The target is a DUF2203 domain-containing protein from a Halobacteriovoraceae bacterium.

Target sequence: MSNEAEVKTLNIFKIDENRSFTESEAYNLVNMLHIVTTKAKNKINSYSGQTQFHSRNPKEAEIYQAKLNEEIQKWSEKTRRLGAIPLSLYKVKIMAKEGGFFTWEFPSSELEWRP

The site combines a strand, T9 to K14, with its flanking loops and a helical surface, where hydrophobic M32, I35, V36 and L82 lie alongside basic K39, K43, K78 and R81.

Starting minibinder, 65 residues: DNIDDIDTLALFDPETGDYYLIVLTDKPAVAIRFTNVTEEEFKKLAKEIIRRAYENPNFLEELLQ

The predicted pose of the binder on its target:
Amino acid sequence: MSNEAEVKTLNIFKIDENRSFTESEAYNLVNMLHIVTTKAKNKINSYSGQTQFHSRNPKEAEIYQAKLNEEIQKWSEKTRRLGAIPLSLYKVKIMAKEGGFFTWEFPSSELEWRP
Amino acid sequence: DNIDDIDTLALFDPETGDYYLIVLTDKPAVAIRFTNVTEEEFKKLAKEIIRRAYENPNFLEELLQ
């Protein structure tokens, strides 16, 4: 009987989407962006393939084109909510505390600092 | 289908041993940091939080207060 209860601590907070990042914090953000972008890319590729598969059926192709556009917008909004600024699909800038910004492009594991 | 997809991200920080549940909705994104939990405990707690946020759209705002 485990009645010496370990204190479980929950700390809940709003993410400030306008914050600036140290390099270490920016790499943590990149880890999140990898997950978000991988999921988005899988859906975007699927809808893009469906659009092409239905190329001779304009009503069906239009449905999948709309879903494709929605996924791009969702990726852009999630990226902003996490604190990055989309530059193009799968490419972002991340404001740096030490000045300038970092750029990151999926699927890179590296940041490029632009002071 | 008017049931909201509760959009979340689950992360593990190996340097601290902390787990994070990040809730990405049209409202401000919210992070929940879990300390002193196992992976199994995190999964149960995260599932319950997601369920409650689904059932009550104001759940996370109430927790922030």

The binder's third strand pairs with the target's strand, while its first two strands meet the helices. All structures and binding outcomes here are computed, not measured. Mutations are always in the binder, and each variant is compared with the parent, the best design so far.

Imagine a variant with N36G, at a loop residue grazing target V7 and K8, and L63M, at a second-helix residue resting on target I12. How does its affinity compare? It is predicted to be higher, and this becomes the parent. Both positions keep their contacts, while binder K27 gains target R81 and binder T35 loses a hydrogen bond to target T9. Added flexibility may help, but neither mutation can be credited alone.

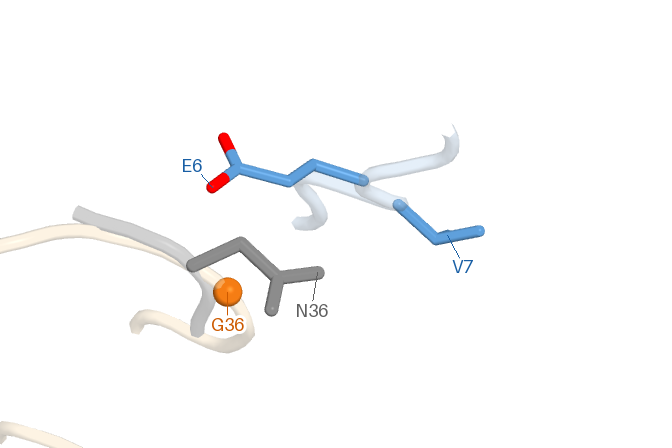
N36G near target E6 and V7, with the old side chain gray, the new one orange and target residues blue. Here and below, any dashes link polar atoms that lie close in one sampled model; the discussion ignores those that don't recur across predictions.

Loop residue D26 brushes target R81, and third-strand A31 bonds to the backbone of target F13 and touches F13 and I15. Do D26N and A31I strengthen or weaken the complex? They weaken it greatly in the prediction, leaving no reliable pose. Losing a negative charge near arginine, or adding a branched side chain at the paired strands, could be responsible.

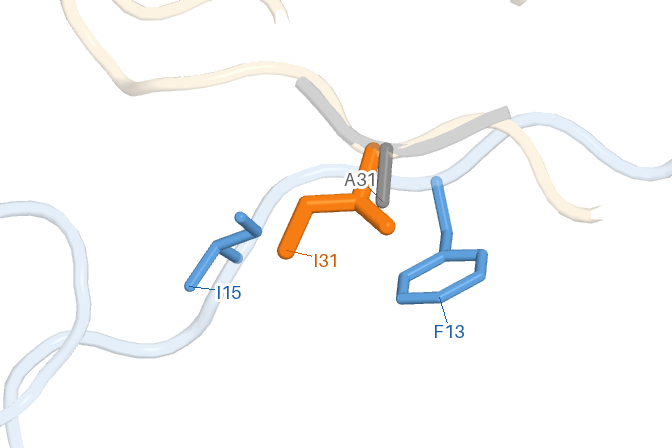
A31I laid onto the parent's pose, beside target F13 and I15.

Do T8V and I49W impair binding? First-strand T8 only skims target K39, as first-helix I49 does target L10. Yes, modelled binding suffers. W49 settles against L10, but V8 has no steady partner and binder M63 loses target I12. The large ring may unsettle neighboring packing.

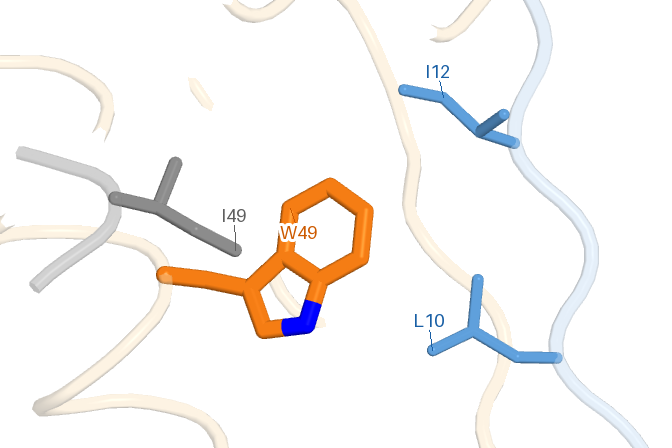
I49W with target L10 and I12.

Suppose T8, at the edge of target K39, becomes serine, and R33, which lies against target N11 and pairs with its backbone, becomes histidine. Where does affinity go with T8S and R33H? Far lower, by prediction, and no dependable pose emerges. Histidine lacks arginine's reach and serine favors strands less than threonine, so either might disturb the sheet.

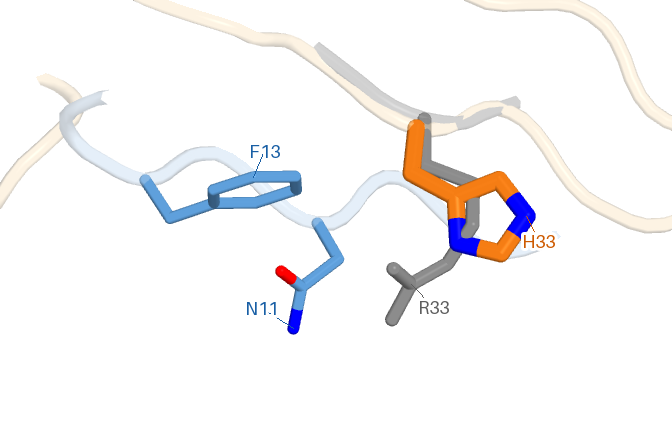
R33H laid onto the parent's pose, with target N11 and F13.

What do A31L and L64D do to the complex, given that A31 meets target F13 and I15, and second-helix L64 covers target I12, F13 and K14? They are predicted to weaken it severely, with no credible placement. A charge replacing leucine on a largely hydrophobic patch is the likelier cause, though the pair does not establish that.

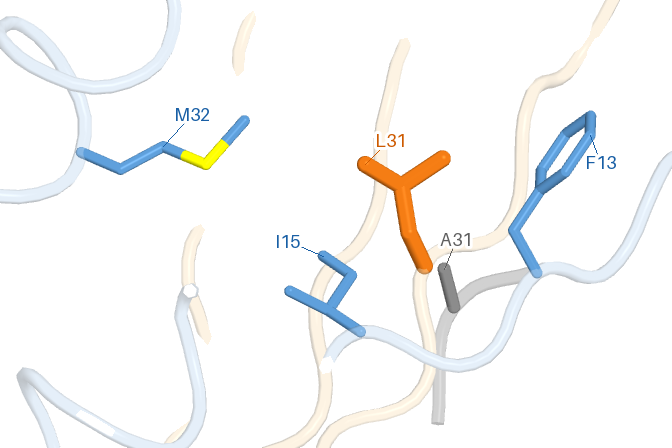
A31L among target F13, I15 and M32.

Is binding impaired by R33Y, opposite target N11, together with E61L, at a second-helix residue just reaching target K14? Yes, computed binding declines. Y33 keeps the backbone bond but leans onto target F13, which binder A31 no longer packs against. L61 finds no steady contact, and the salt bridge from binder E41 to target K8 disappears. The ring may be competing for F13.

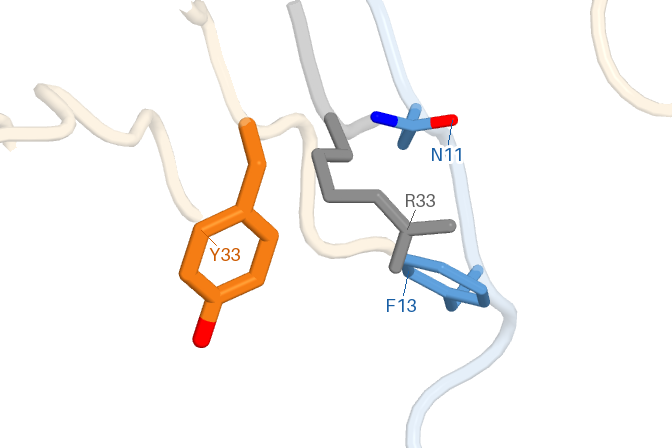
R33Y beside target N11 and F13.

Picture L9W, K27T, F34Y and L64F together. First-strand L9 sits on target M32, I35, V36 and L82, loop residue K27 on target R81, third-strand F34 on target L10, and L64 on target I12 to K14. How does affinity compare? The prediction is far lower, without a trustworthy pose. Enlarging several fitted hydrophobic residues may overcrowd the interface, but no single culprit can be named.

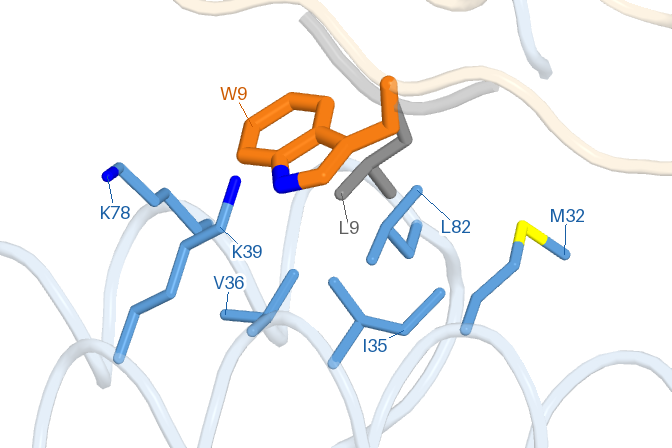
L9W laid onto the parent's pose, among target M32, I35, V36, K39, K78 and L82.

Do D7I, E15K, V30I and L60Q tighten or loosen the complex? First-strand D7 forms a salt bridge with target K78, and third-strand V30 rests on target I12. Loop residue E15 barely reaches target S24, and second-helix L60 grazes target I12. The modelled complex is much weaker and has no settled pose. Removing acidic groups from a binder facing a basic site is one plausible cause among several.

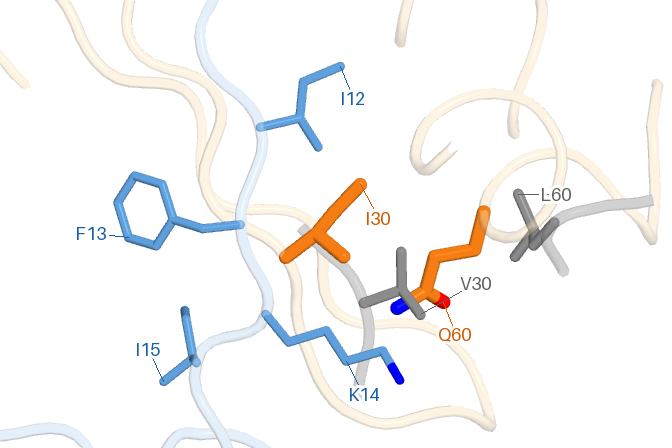
V30I and L60Q near target I12, F13, K14 and I15.

P28, in the loop before the third strand, leans on target K14. Does P28I harm binding? No, predicted binding improves, making this the new parent. I28 still meets K14, while binder D5 gains a salt bridge to target K43 and binder D7 reaches target V36. Some hydrophobic contacts are lost, including binder I22 on target I15. Releasing proline's backbone constraint may let the sheet reseat itself.

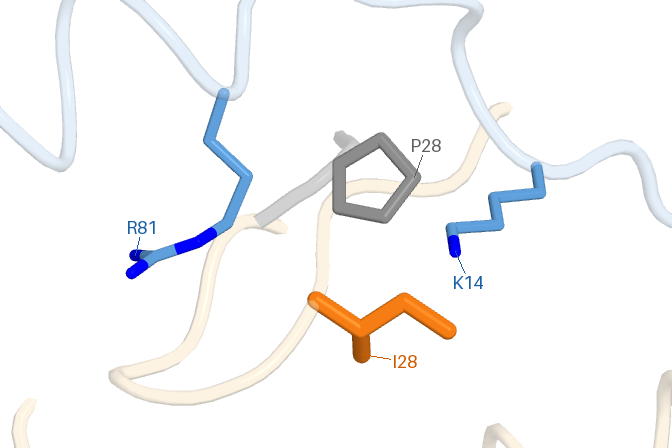
P28I with target K14 and R81, the old binder laid onto the new pose.

D7 now touches target V36 and forms salt bridges with target K39 and K78, while D26 makes a backbone hydrogen bond to target R81. How would affinity change with D7Q and D26S? It is expected to fall. Q7 touches target M32 and V36 and hydrogen-bonds to K39, and S26 keeps the R81 bond. The salt bridges are gone, however, suggesting that neutral polar groups substitute poorly for acids here.

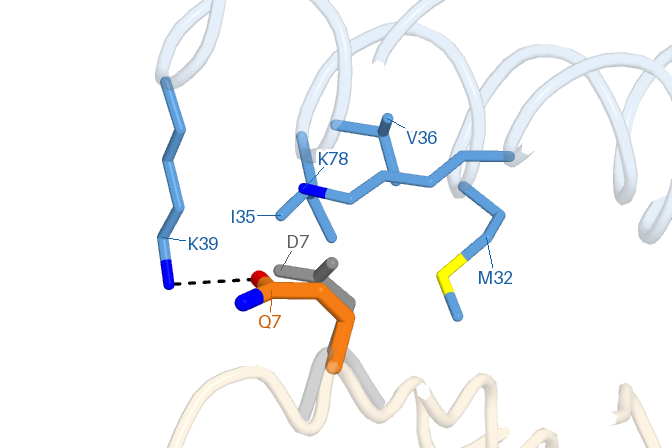
D7Q among target M32, I35, V36, K39 and K78.

Does I32M, at a third-strand residue lying across target L10 and I12, strengthen or weaken the complex? Neither, as predicted binding is about the same, and the parent stays. The methionine covers the same residues, so this spot seems to accept either hydrophobic shape.

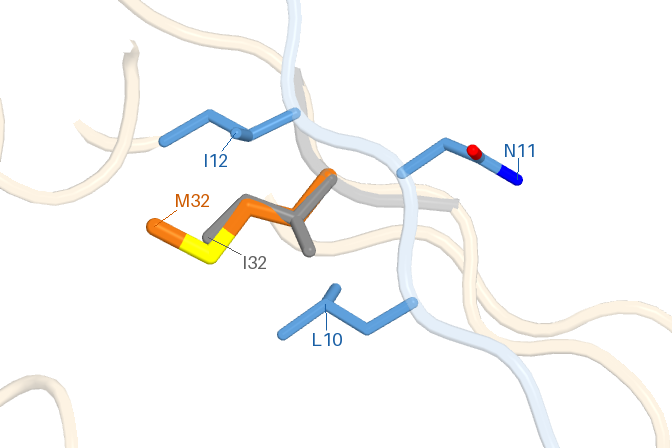
I32M with target L10, N11 and I12.

Second-strand L24 nestles among target M32, K78, R81 and L82. Is binding impaired when L24K accompanies I32M, over target L10 and I12? Yes, heavily in the model. The pose shifts, K24 has no steady contact, and binder D5 and D7 lose their salt bridges to target K43 and K39. Since I32M alone was neutral, L24K is implicated, probably because it puts positive charge into a greasy pocket rimmed by basic residues.

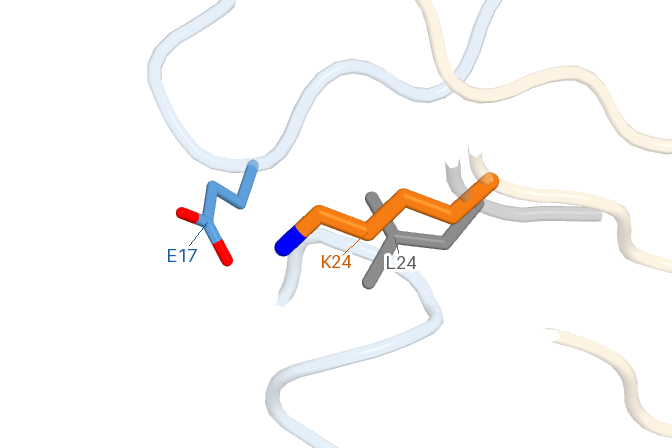
L24K with target E17, the old binder laid onto the new pose.

Consider a variant differing only by V30D, where valine presses on target I12. What happens to affinity? Its predicted value drops steeply, and no convincing pose remains. Burying a carboxylate against isoleucine is probably costly, and aspartate also favors strands poorly.

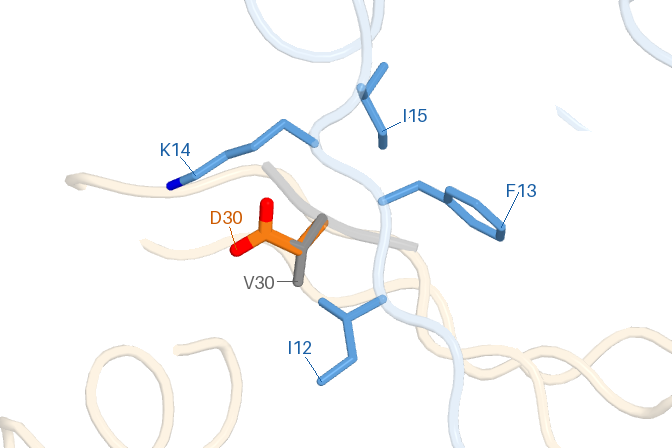
V30D beside target I12, F13, K14 and I15.

First-strand L11 touches target N28, and V30 touches target I12. Is the complex stronger or weaker with L11E and V30L? Much weaker, according to the prediction. Both new residues keep those partners, and binder L64 loses target K14. These contacts do not explain so large a decline, though the new charge or leucine's different shape could contribute.

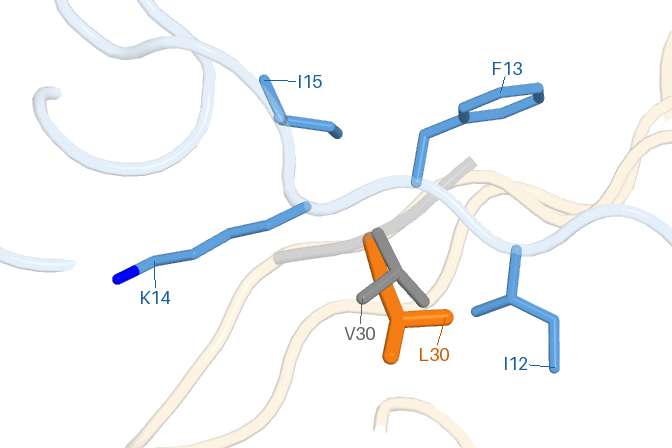
V30L beside target I12, F13, K14 and I15.

Do L11I, I22L, A31L and T35A impair binding? L11 meets target N28, second-strand I22 meets target M32, and A31 and T35 pair with the backbones of target F13 and T9. No, computed binding improves, and this variant becomes the parent. L22 spans target I15, M32 and L82, while the other mutated positions keep their partners. Binder D7 gains target M32 but loses its bridge to target K78. Fuller packing at position 22 may help, although it is not isolated. Leucine is evidently tolerated at 31, which points further toward L64D in the earlier pairing.

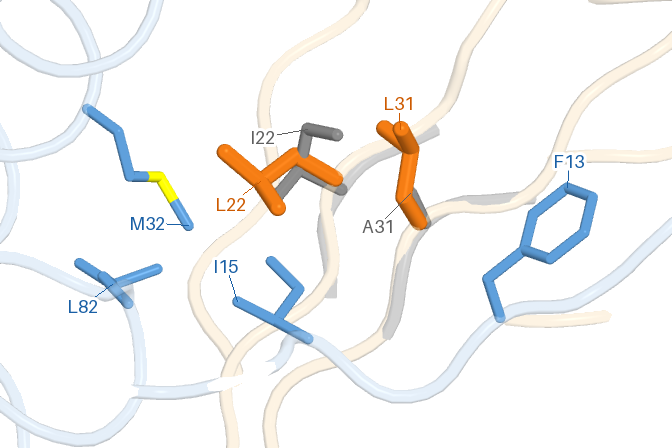
A31L and I22L with target F13, I15, M32 and L82.

A29 opens the third strand, bonding to the backbone of target I15 and tucking against target I15 and R81. How does affinity compare with A29W? It is predicted to be far lower, with no reliable pose. Tryptophan probably cannot fit this gap without prying the strands apart.

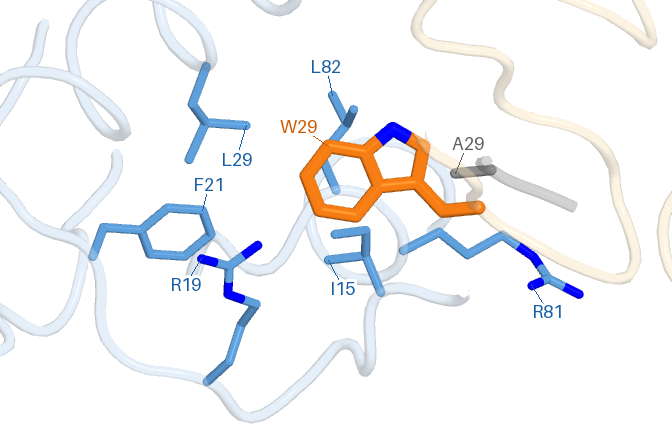
A29W among target I15, R19, F21, L29, R81 and L82.

The best design overall carries L11I, I22L, P28I, A31L, T35A, N36G and L63M. It is predicted to bind far better than the start, with a confidently modelled interface.

Final sequence: DNIDDIDTLAIFDPETGDYYLLVLTDKIAVLIRFAGVTEEEFKKLAKEIIRRAYENPNFLEEMLQ

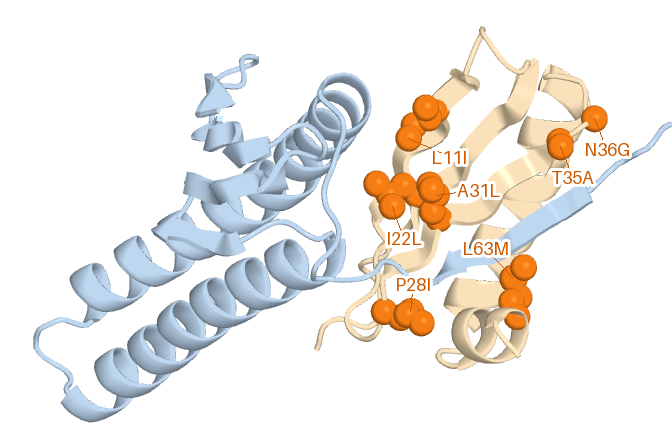
The final complex, with the target pale blue, the binder pale orange and side chains that differ from the start as orange spheres.

What does this target want? The predictions favor a binder strand whose positions 29, 31, 33 and 35 pair with the backbones of target I15, F13, N11 and T9. They favor a small residue at 29, valine at 30, isoleucine or methionine at 32 and arginine at 33, with isoleucine rather than proline at 28. Hydrophobic binder residues F34, M63 and L64 help cover target L10 and I12.

Against the helices, the models prefer leucines at binder positions 9, 22 and 24 around target M32 and L82, and aspartates at 7 and 26 facing target K39 and K78. The clearest things to avoid are bulk at 29 and charge at 24 or 30. Charge at 11 or 64, rings at 9 or 33 and loss of those aspartates also look unfavorable, though each appears only alongside other mutations.